Designing a nanobody against a protein-disulfide reductase

The target was a protein-disulfide reductase from Macrostomum lignano.

Target sequence: MSAKITPLSLTVQDKARNVHKGSDVFKGKKIMLYFSAHWCPPCRTFTPALALFYEEAKASHPNLECVFVSCDRDEASMLSYFNESHGDYYVLPFNSEERTGLAKQYQVSGIPCLIVVDEEGKVLKPNAREDVQKGNFAAINQW

Starting nanobody, numbered sequentially along the chain: DVQLVESGGGLVQPGGSLRLSCAASESIFSSPMMAWYRQGPGEQRELVAVITSSGRARYADSVKGRFTISRDNAKNMVYLLMSNLRPEDTAVYYCNRFPGGPWGQGTQVTVSS

A model of the two together, with the target as the first chain:
Amino acid sequence: MSAKITPLSLTVQDKARNVHKGSDVFKGKKIMLYFSAHWCPPCRTFTPALALFYEEAKASHPNLECVFVSCDRDEASMLSYFNESHGDYYVLPFNSEERTGLAKQYQVSGIPCLIVVDEEGKVLKPNAREDVQKGNFAAINQW
Amino acid sequence: DVQLVESGGGLVQPGGSLRLSCAASESIFSSPMMAWYRQGPGEQRELVAVITSSGRARYADSVKGRFTISRDNAKNMVYLLMSNLRPEDTAVYYCNRFPGGPWGQGTQVTVSS
Repeated sequence: MSAKITPLSLTVQDKARNVHKGSDVFKGKKIMLYFSAHWCPPCRTFTPALALFYEEAKASHPNLECVFVSCDRDEASMLSYFNESHGDYYVLPFNSEERTGLAKQYQVSGIPCLIVVDEEGKVLKPNAREDVQKGNFAAINQW
Repeated sequence: DVQLVESGGGLVQPGGSLRLSCAASESIFSSPMMAWYRQGPGEQRELVAVITSSGRARYADSVKGRFTISRDNAKNMVYLLMSNLRPEDTAVYYCNRFPGGPWGQGTQVTVSS
């Protein structure tokens, strides 16, 4: 039986290419797991809105975090998409086995997919895309 | 129900500029993201730019550095300043709450010599 992947067990990168341990950055947080790819047209519409949502919400909800889990086909595409379109949050490294492991664990069948979890990977909100689309920052309190 | 009326479209030469306006019939202060979309001939409607109530904005890659979205919450207005226009910017432009719909008439922008 495979071990459960948790935010605390992840290794992630920020936009400056700094590497972070999930145990350092996700303790006590609500983590948006964002499954997305640049080749996906609905993702290209949703990602700018998510980036703005995160930037606005972070000021009043410092316990909110986000991790881009890329479904891009190569690292260059993932990194250009992350740098150009995403908010100032984290990405799983392209070579990470957790990229596909998380998609399997949460039974992700399509993108864009936005799942909110706690630090131990318990689902707090199975689909948060509508809250983002509506700009509903108060919903974060209910996740 | 918010009513949004787009204006300011027209015919412009390549390299030219145009400012689109969007008038809202109601206050847009309750933290909605406002956006401009466009639909070219035979194409699907696409996001051009999105802006929050605090004025932070994101843009489609095809228009970055050339277009600027802004909003005036006191006047219930959203604007799109388009610079260095290209023939591929030819489209009907729509203003709406993100993620959009229902759609109105829009305003036609035609970039042609």

All structures and effects on binding described here were predicted by computer, not measured.

Step 1. P99L ranked far worse than the starting design. The binder's Pro99, in CDR3, had rested against target Gln133, but with leucine the nanobody could no longer be placed reliably on the target. Proline restricts the backbone, so the change may have disturbed the loop's shape without offering a useful contact in return.

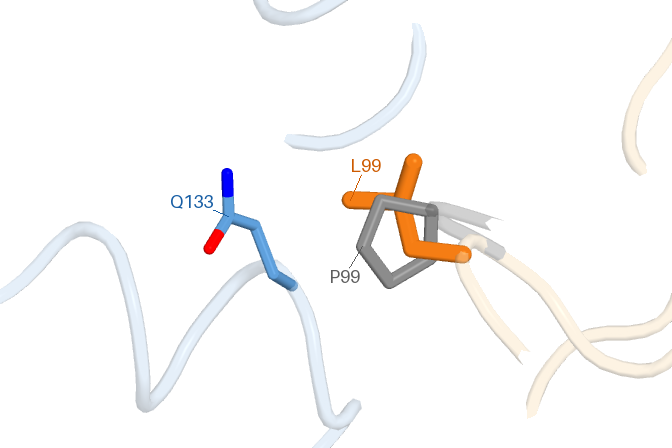
P99L beside target Gln133, with the old side chain in gray, the new one in orange and the target in blue. Dashes in these pictures mark polar contacts in a single prediction; a bond that most other predictions lack is treated as absent in the text.

Step 2. V50R was predicted to weaken binding greatly. The binder's Val50, in CDR2, had sat against Pro48 and Leu52 on a target helix, and the arginine variant had no dependable binding mode. A long, charged side chain probably suited this nonpolar patch poorly.

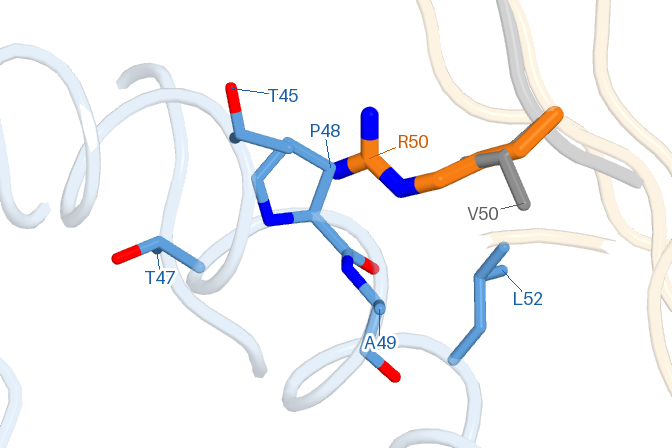
V50R overlaid on the earlier design's pose, with target Thr45, Thr47, Pro48, Ala49 and Leu52.

Step 3. With M33F+P99F, computed binding went down. In CDR1, Met33 had touched target Ala49, Leu52 and Phe53, whereas Phe33 gave up Ala49 and reached Gly135. The binder's Phe99 kept target Gln133 and added Thr45, Phe46 and Ala49. Meanwhile, binder Leu47 lost target Thr45 and binder Phe98 lost target Gln133. The new rings may have displaced their neighbors, but neither could be blamed individually.

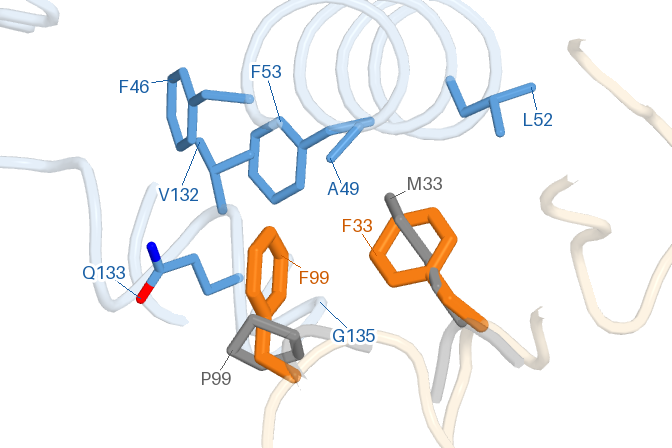
M33F+P99F among target Phe46, Ala49, Leu52, Phe53, Val132, Gln133 and Gly135.

Step 4. Predicted binding was much weaker for V50I+S54Y+R58S, and no reliable complex emerged. All three changes lay in CDR2. Val50 had covered the nonpolar patch, and Ser54 had hydrogen-bonded to target Glu56. Arg58 had lain against target Pro48 and Leu52, formed a salt bridge with Glu55 and hydrogen-bonded to the backbone of Ser85 and His86. Serine was presumably too short to replace it, although the other changes may also have contributed.

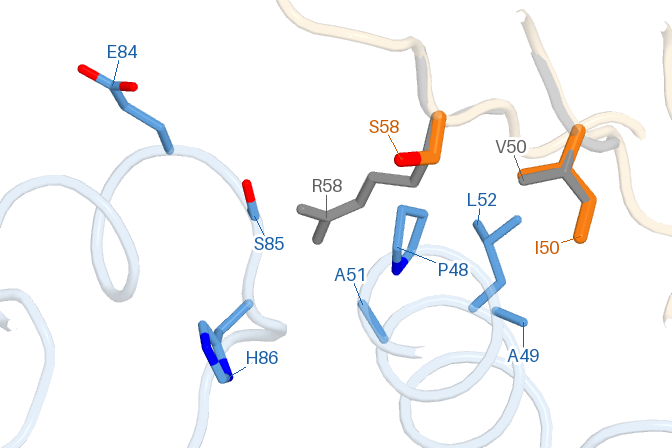
V50I and R58S overlaid on the earlier design's pose, with target Pro48, Ala49, Ala51, Leu52, Glu84, Ser85 and His86.

Step 5. R56N+P99G ranked worse. The salt bridge from CDR2 Arg56 to target Glu56 became a hydrogen bond from a neutral asparagine. Gly99 made no lasting contact where proline had met target Gln133, and binder Met33 slipped off target Leu52. Both the lost charge and a more flexible CDR3 were plausible costs. The starting design remained the running best.

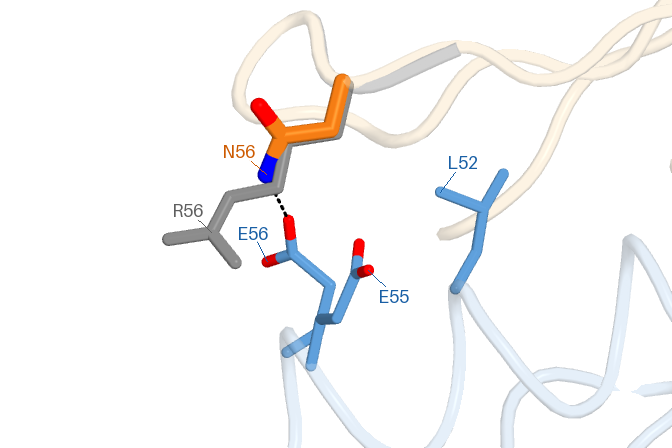
R56N near target Leu52, Glu55 and Glu56.

Step 6. S31Y+F98Q was predicted to diminish binding sharply, leaving the nanobody's position uncertain. Ser31, in CDR1, had had no regular partner on the target, while Phe98, in CDR3, had packed against target Thr45, Ala49 and Gln133. A polar amide probably replaced that greasy ring poorly, though trouble from the bulky tyrosine could not be excluded.

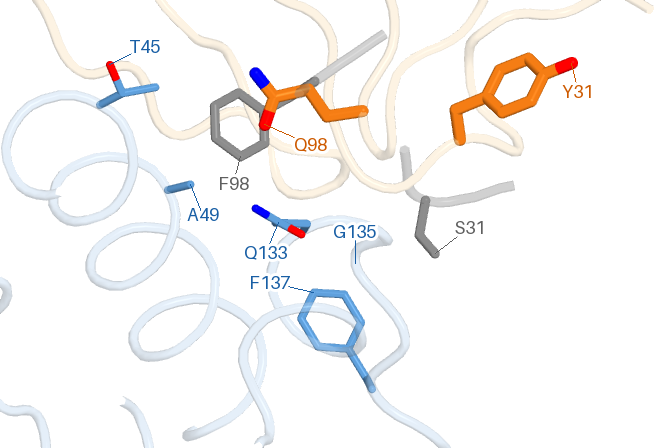
S31Y+F98Q overlaid on the earlier design's pose, with target Thr45, Ala49, Gln133, Gly135 and Phe137.

Step 7. With M33F+T52L+S53R, computed binding went up greatly, and this design became the running best. The binder's Phe33 kept target Ala49 and Leu52, trading Phe53 for Gln133 and Gly135. In CDR2, the new Leu52 gave up threonine's hydrogen bond to target Glu56, but stayed against target Leu52 and Glu56 and also reached Phe137. Binder Arg56 gained a contact with target Leu52, and binder Arg58 with target Ala51. Arg53, like the serine before it, had no persistent target contact. Broader hydrophobic coverage was a likely explanation, but no single change could be credited, and M33F had also been part of the setback in step 3.

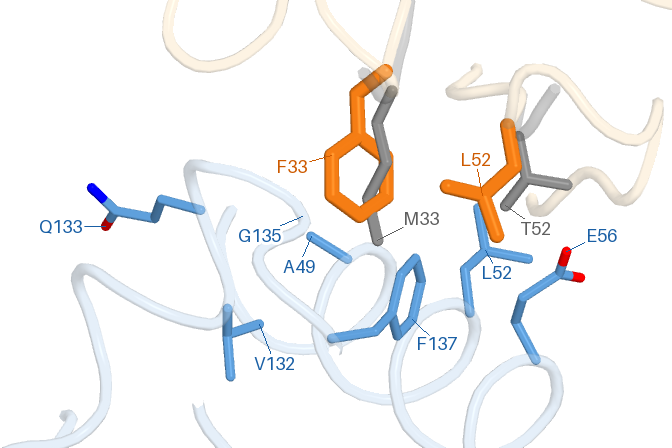
M33F and T52L among target Ala49, Leu52, Glu56, Val132, Gln133, Gly135 and Phe137.

Step 8. P32Q+R56W ranked far below the new running best and gave no trustworthy pose. Pro32, in CDR1, had leaned on target Lys134 and Gly135. The binder's Arg56 had lain along target Leu52 and Glu55 while pairing with Glu56. Tryptophan could not supply that charge and glutamine lacked proline's rigidity, so either change could have been responsible.

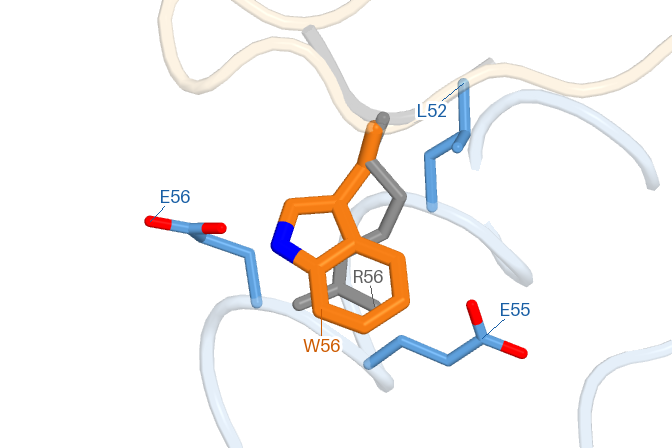
R56W near target Leu52, Glu55 and Glu56.

Step 9. R58H alone made predicted binding much weaker. The binder's His58 still touched target Pro48 and Leu52, and it packed against Ser85 and hydrogen-bonded to its backbone. Gone were the Ala51 contact, the salt bridge to Glu55 and the hydrogen bond to the His86 backbone. Arginine's reach and its several hydrogen-bond donors apparently outweighed any repulsion from the nearby target Lys15.

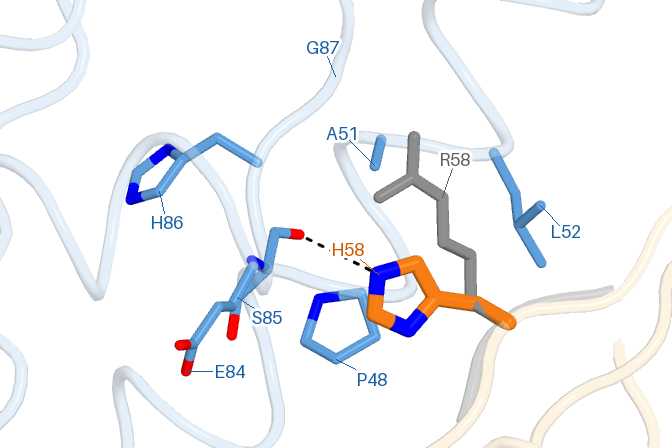
R58H with target Pro48, Ala51, Leu52, Glu84, Ser85, His86 and Gly87.

Step 10. Computed binding went down steeply with F33Y+L52I+R58L. The binder's Tyr33 kept the phenylalanine's contacts and added a hydrogen bond to the backbone of target Val132, while Ile52 had the same partners as leucine. Leu58, however, retained only target Pro48 and Leu52 and made none of arginine's polar interactions. Binder Val50 also lost target Pro48, and binder Pro99 lost target Gln133. Given step 9, removing Arg58 was the likeliest cause, and it could have masked any benefit from the tyrosine.

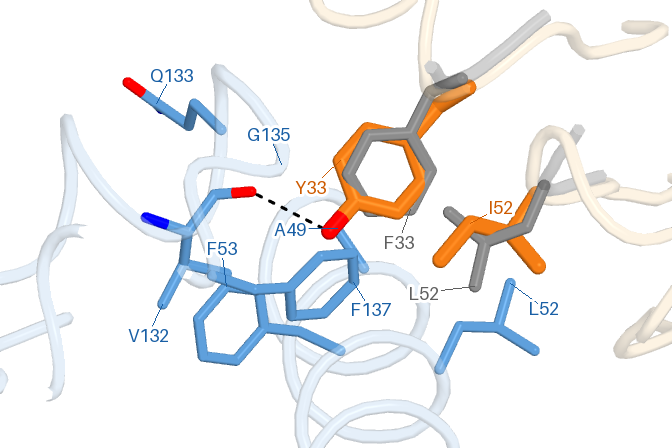
F33Y and L52I among target Ala49, Leu52, Phe53, Val132, Gln133, Gly135 and Phe137.

Step 11. V50S+L52I+R56L was predicted to weaken binding severely. The binder's Ser50 lost target Pro48 and only grazed target Leu52, which binder Ile52 no longer reached. Binder Leu56 lay against target Leu52, Glu55 and Glu56 but could form no salt bridge. The CDR3 contacts shifted, and framework Lys64 lost its hydrogen bond to the backbone of target Glu84. Thinner coverage of the nonpolar patch and the missing charge probably both mattered.

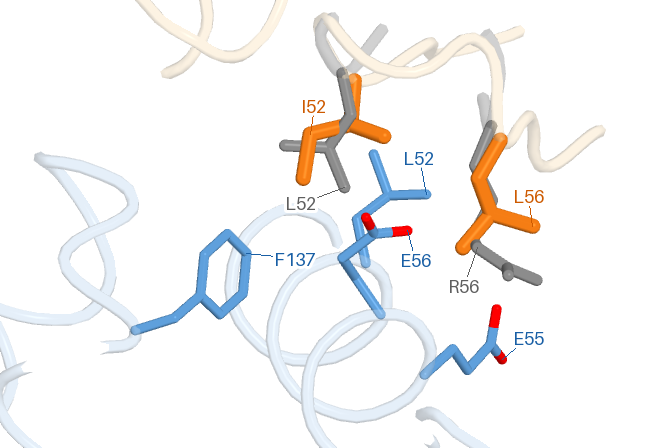
L52I and R56L with target Leu52, Glu55, Glu56 and Phe137.

Step 12. R56K+P99F ranked better and was carried forward. The binder's Lys56 preserved the salt bridge to target Glu56, though not arginine's packing against Leu52 and Glu55. Binder Phe99 kept target Gln133 and picked up Lys134, which binder Pro32 released. Lysine may have been sufficient because it kept the charge, while the ring added surface. The two effects were not separated, and P99F had fared differently in the context of step 3.

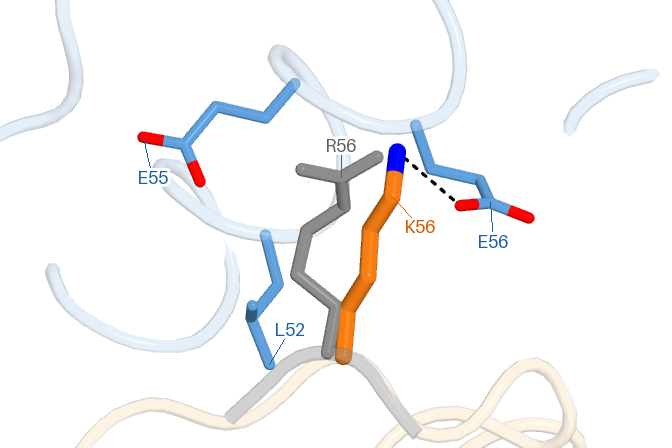
R56K near target Leu52, Glu55 and Glu56.

Step 13. For V50K+F99L, predicted binding was far weaker than for the running best, and the complex could not be modelled with confidence. The binder's Val50 had covered target Pro48 and Leu52, and its Phe99 had met target Gln133 and Lys134. The result echoed steps 1 and 2, in which leucine at binder position 99 and a positive charge at position 50 had each been enough to unsettle the pose.

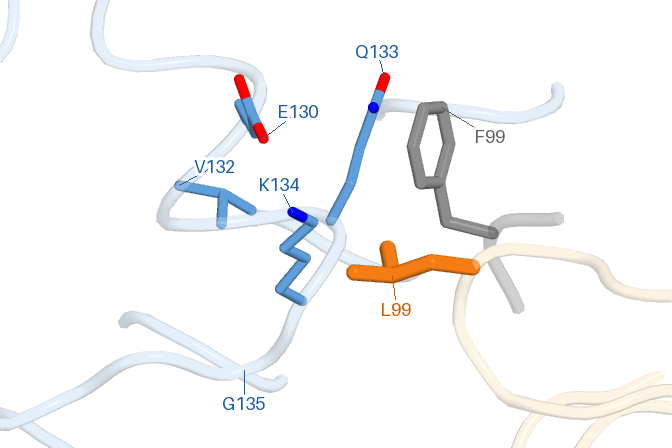
F99L overlaid on the earlier design's pose, with target Glu130, Val132, Gln133, Lys134 and Gly135.

Step 14. F98L was predicted to boost binding and joined the running best. The binder's Leu98 kept target Thr45 and Ala49 but let go of Gln133. Binder Phe99 now reached target Thr45, binder Pro32 regained target Lys134, and binder Lys56 touched target Glu55. A smaller, still hydrophobic side chain may have left the neighboring ring more room. There were losses too: binder Phe33 left target Gly135, binder Leu47 left target Pro48, and Arg58's salt bridge to target Glu55 disappeared. The contacts thus explained the gain only in part, but suggested that this salt bridge was dispensable.

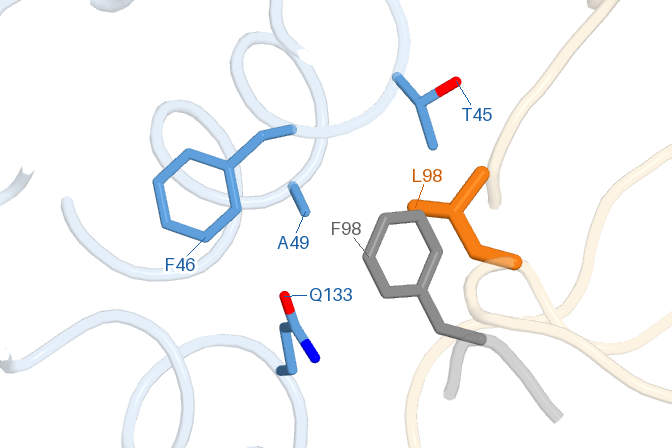
F98L with target Thr45, Phe46, Ala49 and Gln133.

Step 15. R58I+F99I ranked far worse. In the running best, binder Arg58 had hydrogen-bonded to the backbone of target Glu84, Ser85 and His86, whereas Ile58 merely touched target Pro48 and Leu52. Binder Phe99 had spanned target Thr45, Phe46, Ala49 and Gln133, of which Ile99 kept only Gln133. Binder Leu47 regained target Pro48, but this apparently did little to offset the lost hydrogen bonds and packing.

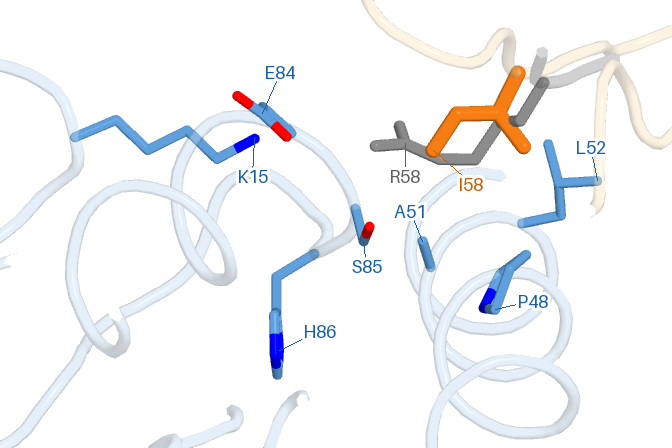
R58I with target Lys15, Pro48, Ala51, Leu52, Glu84, Ser85 and His86.

The best design overall was that of step 14, carrying M33F+T52L+S53R+R56K+F98L+P99F. It ranked far better than the start, and its interface was predicted with confidence.

Final sequence: DVQLVESGGGLVQPGGSLRLSCAASESIFSSPFMAWYRQGPGEQRELVAVILRSGKARYADSVKGRFTISRDNAKNMVYLLMSNLRPEDTAVYYCNRLFGGPWGQGTQVTVSS

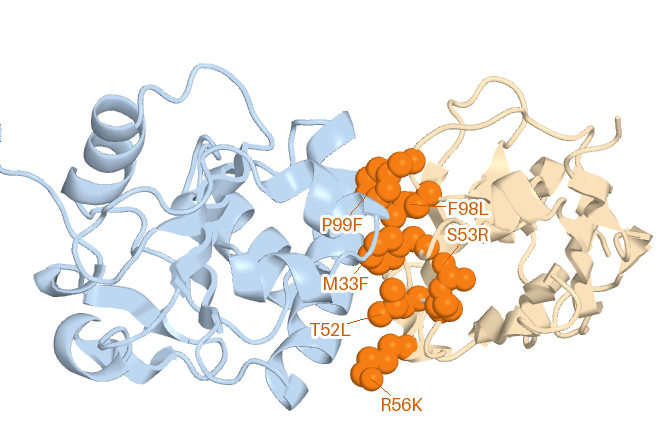
The final complex, with the target in pale blue, the binder in pale orange and the side chains that differ from the start as orange spheres.

The predictions favored hydrophobic cover for the target's helical face around Thr45, Pro48, Ala49 and Leu52, extending toward Gln133. The binder supplied it with Phe33, a compact Val50, Leu52, Leu98 and Phe99, with Pro32 resting on target Lys134 and Gly135. Of the favored changes, only leucine for phenylalanine at position 98 was tested alone, and the rings at 33 and 99 appeared to depend on their surroundings.

At the polar edge, the predictions favored arginine at binder position 58, apparently for its reach to the target backbone from Glu84 to His86. They also favored lysine or arginine at position 56 to pair with target Glu56, alongside a hydrogen bond from binder Ser54, although these two positions were changed only in combinations.

The clearest things to avoid were a long, charged residue at binder position 50, leucine at 99 and the loss of Arg58. Evidence from combined changes also argued against a neutral residue at 56, a polar one at 50 or 98, and glycine or isoleucine at 99.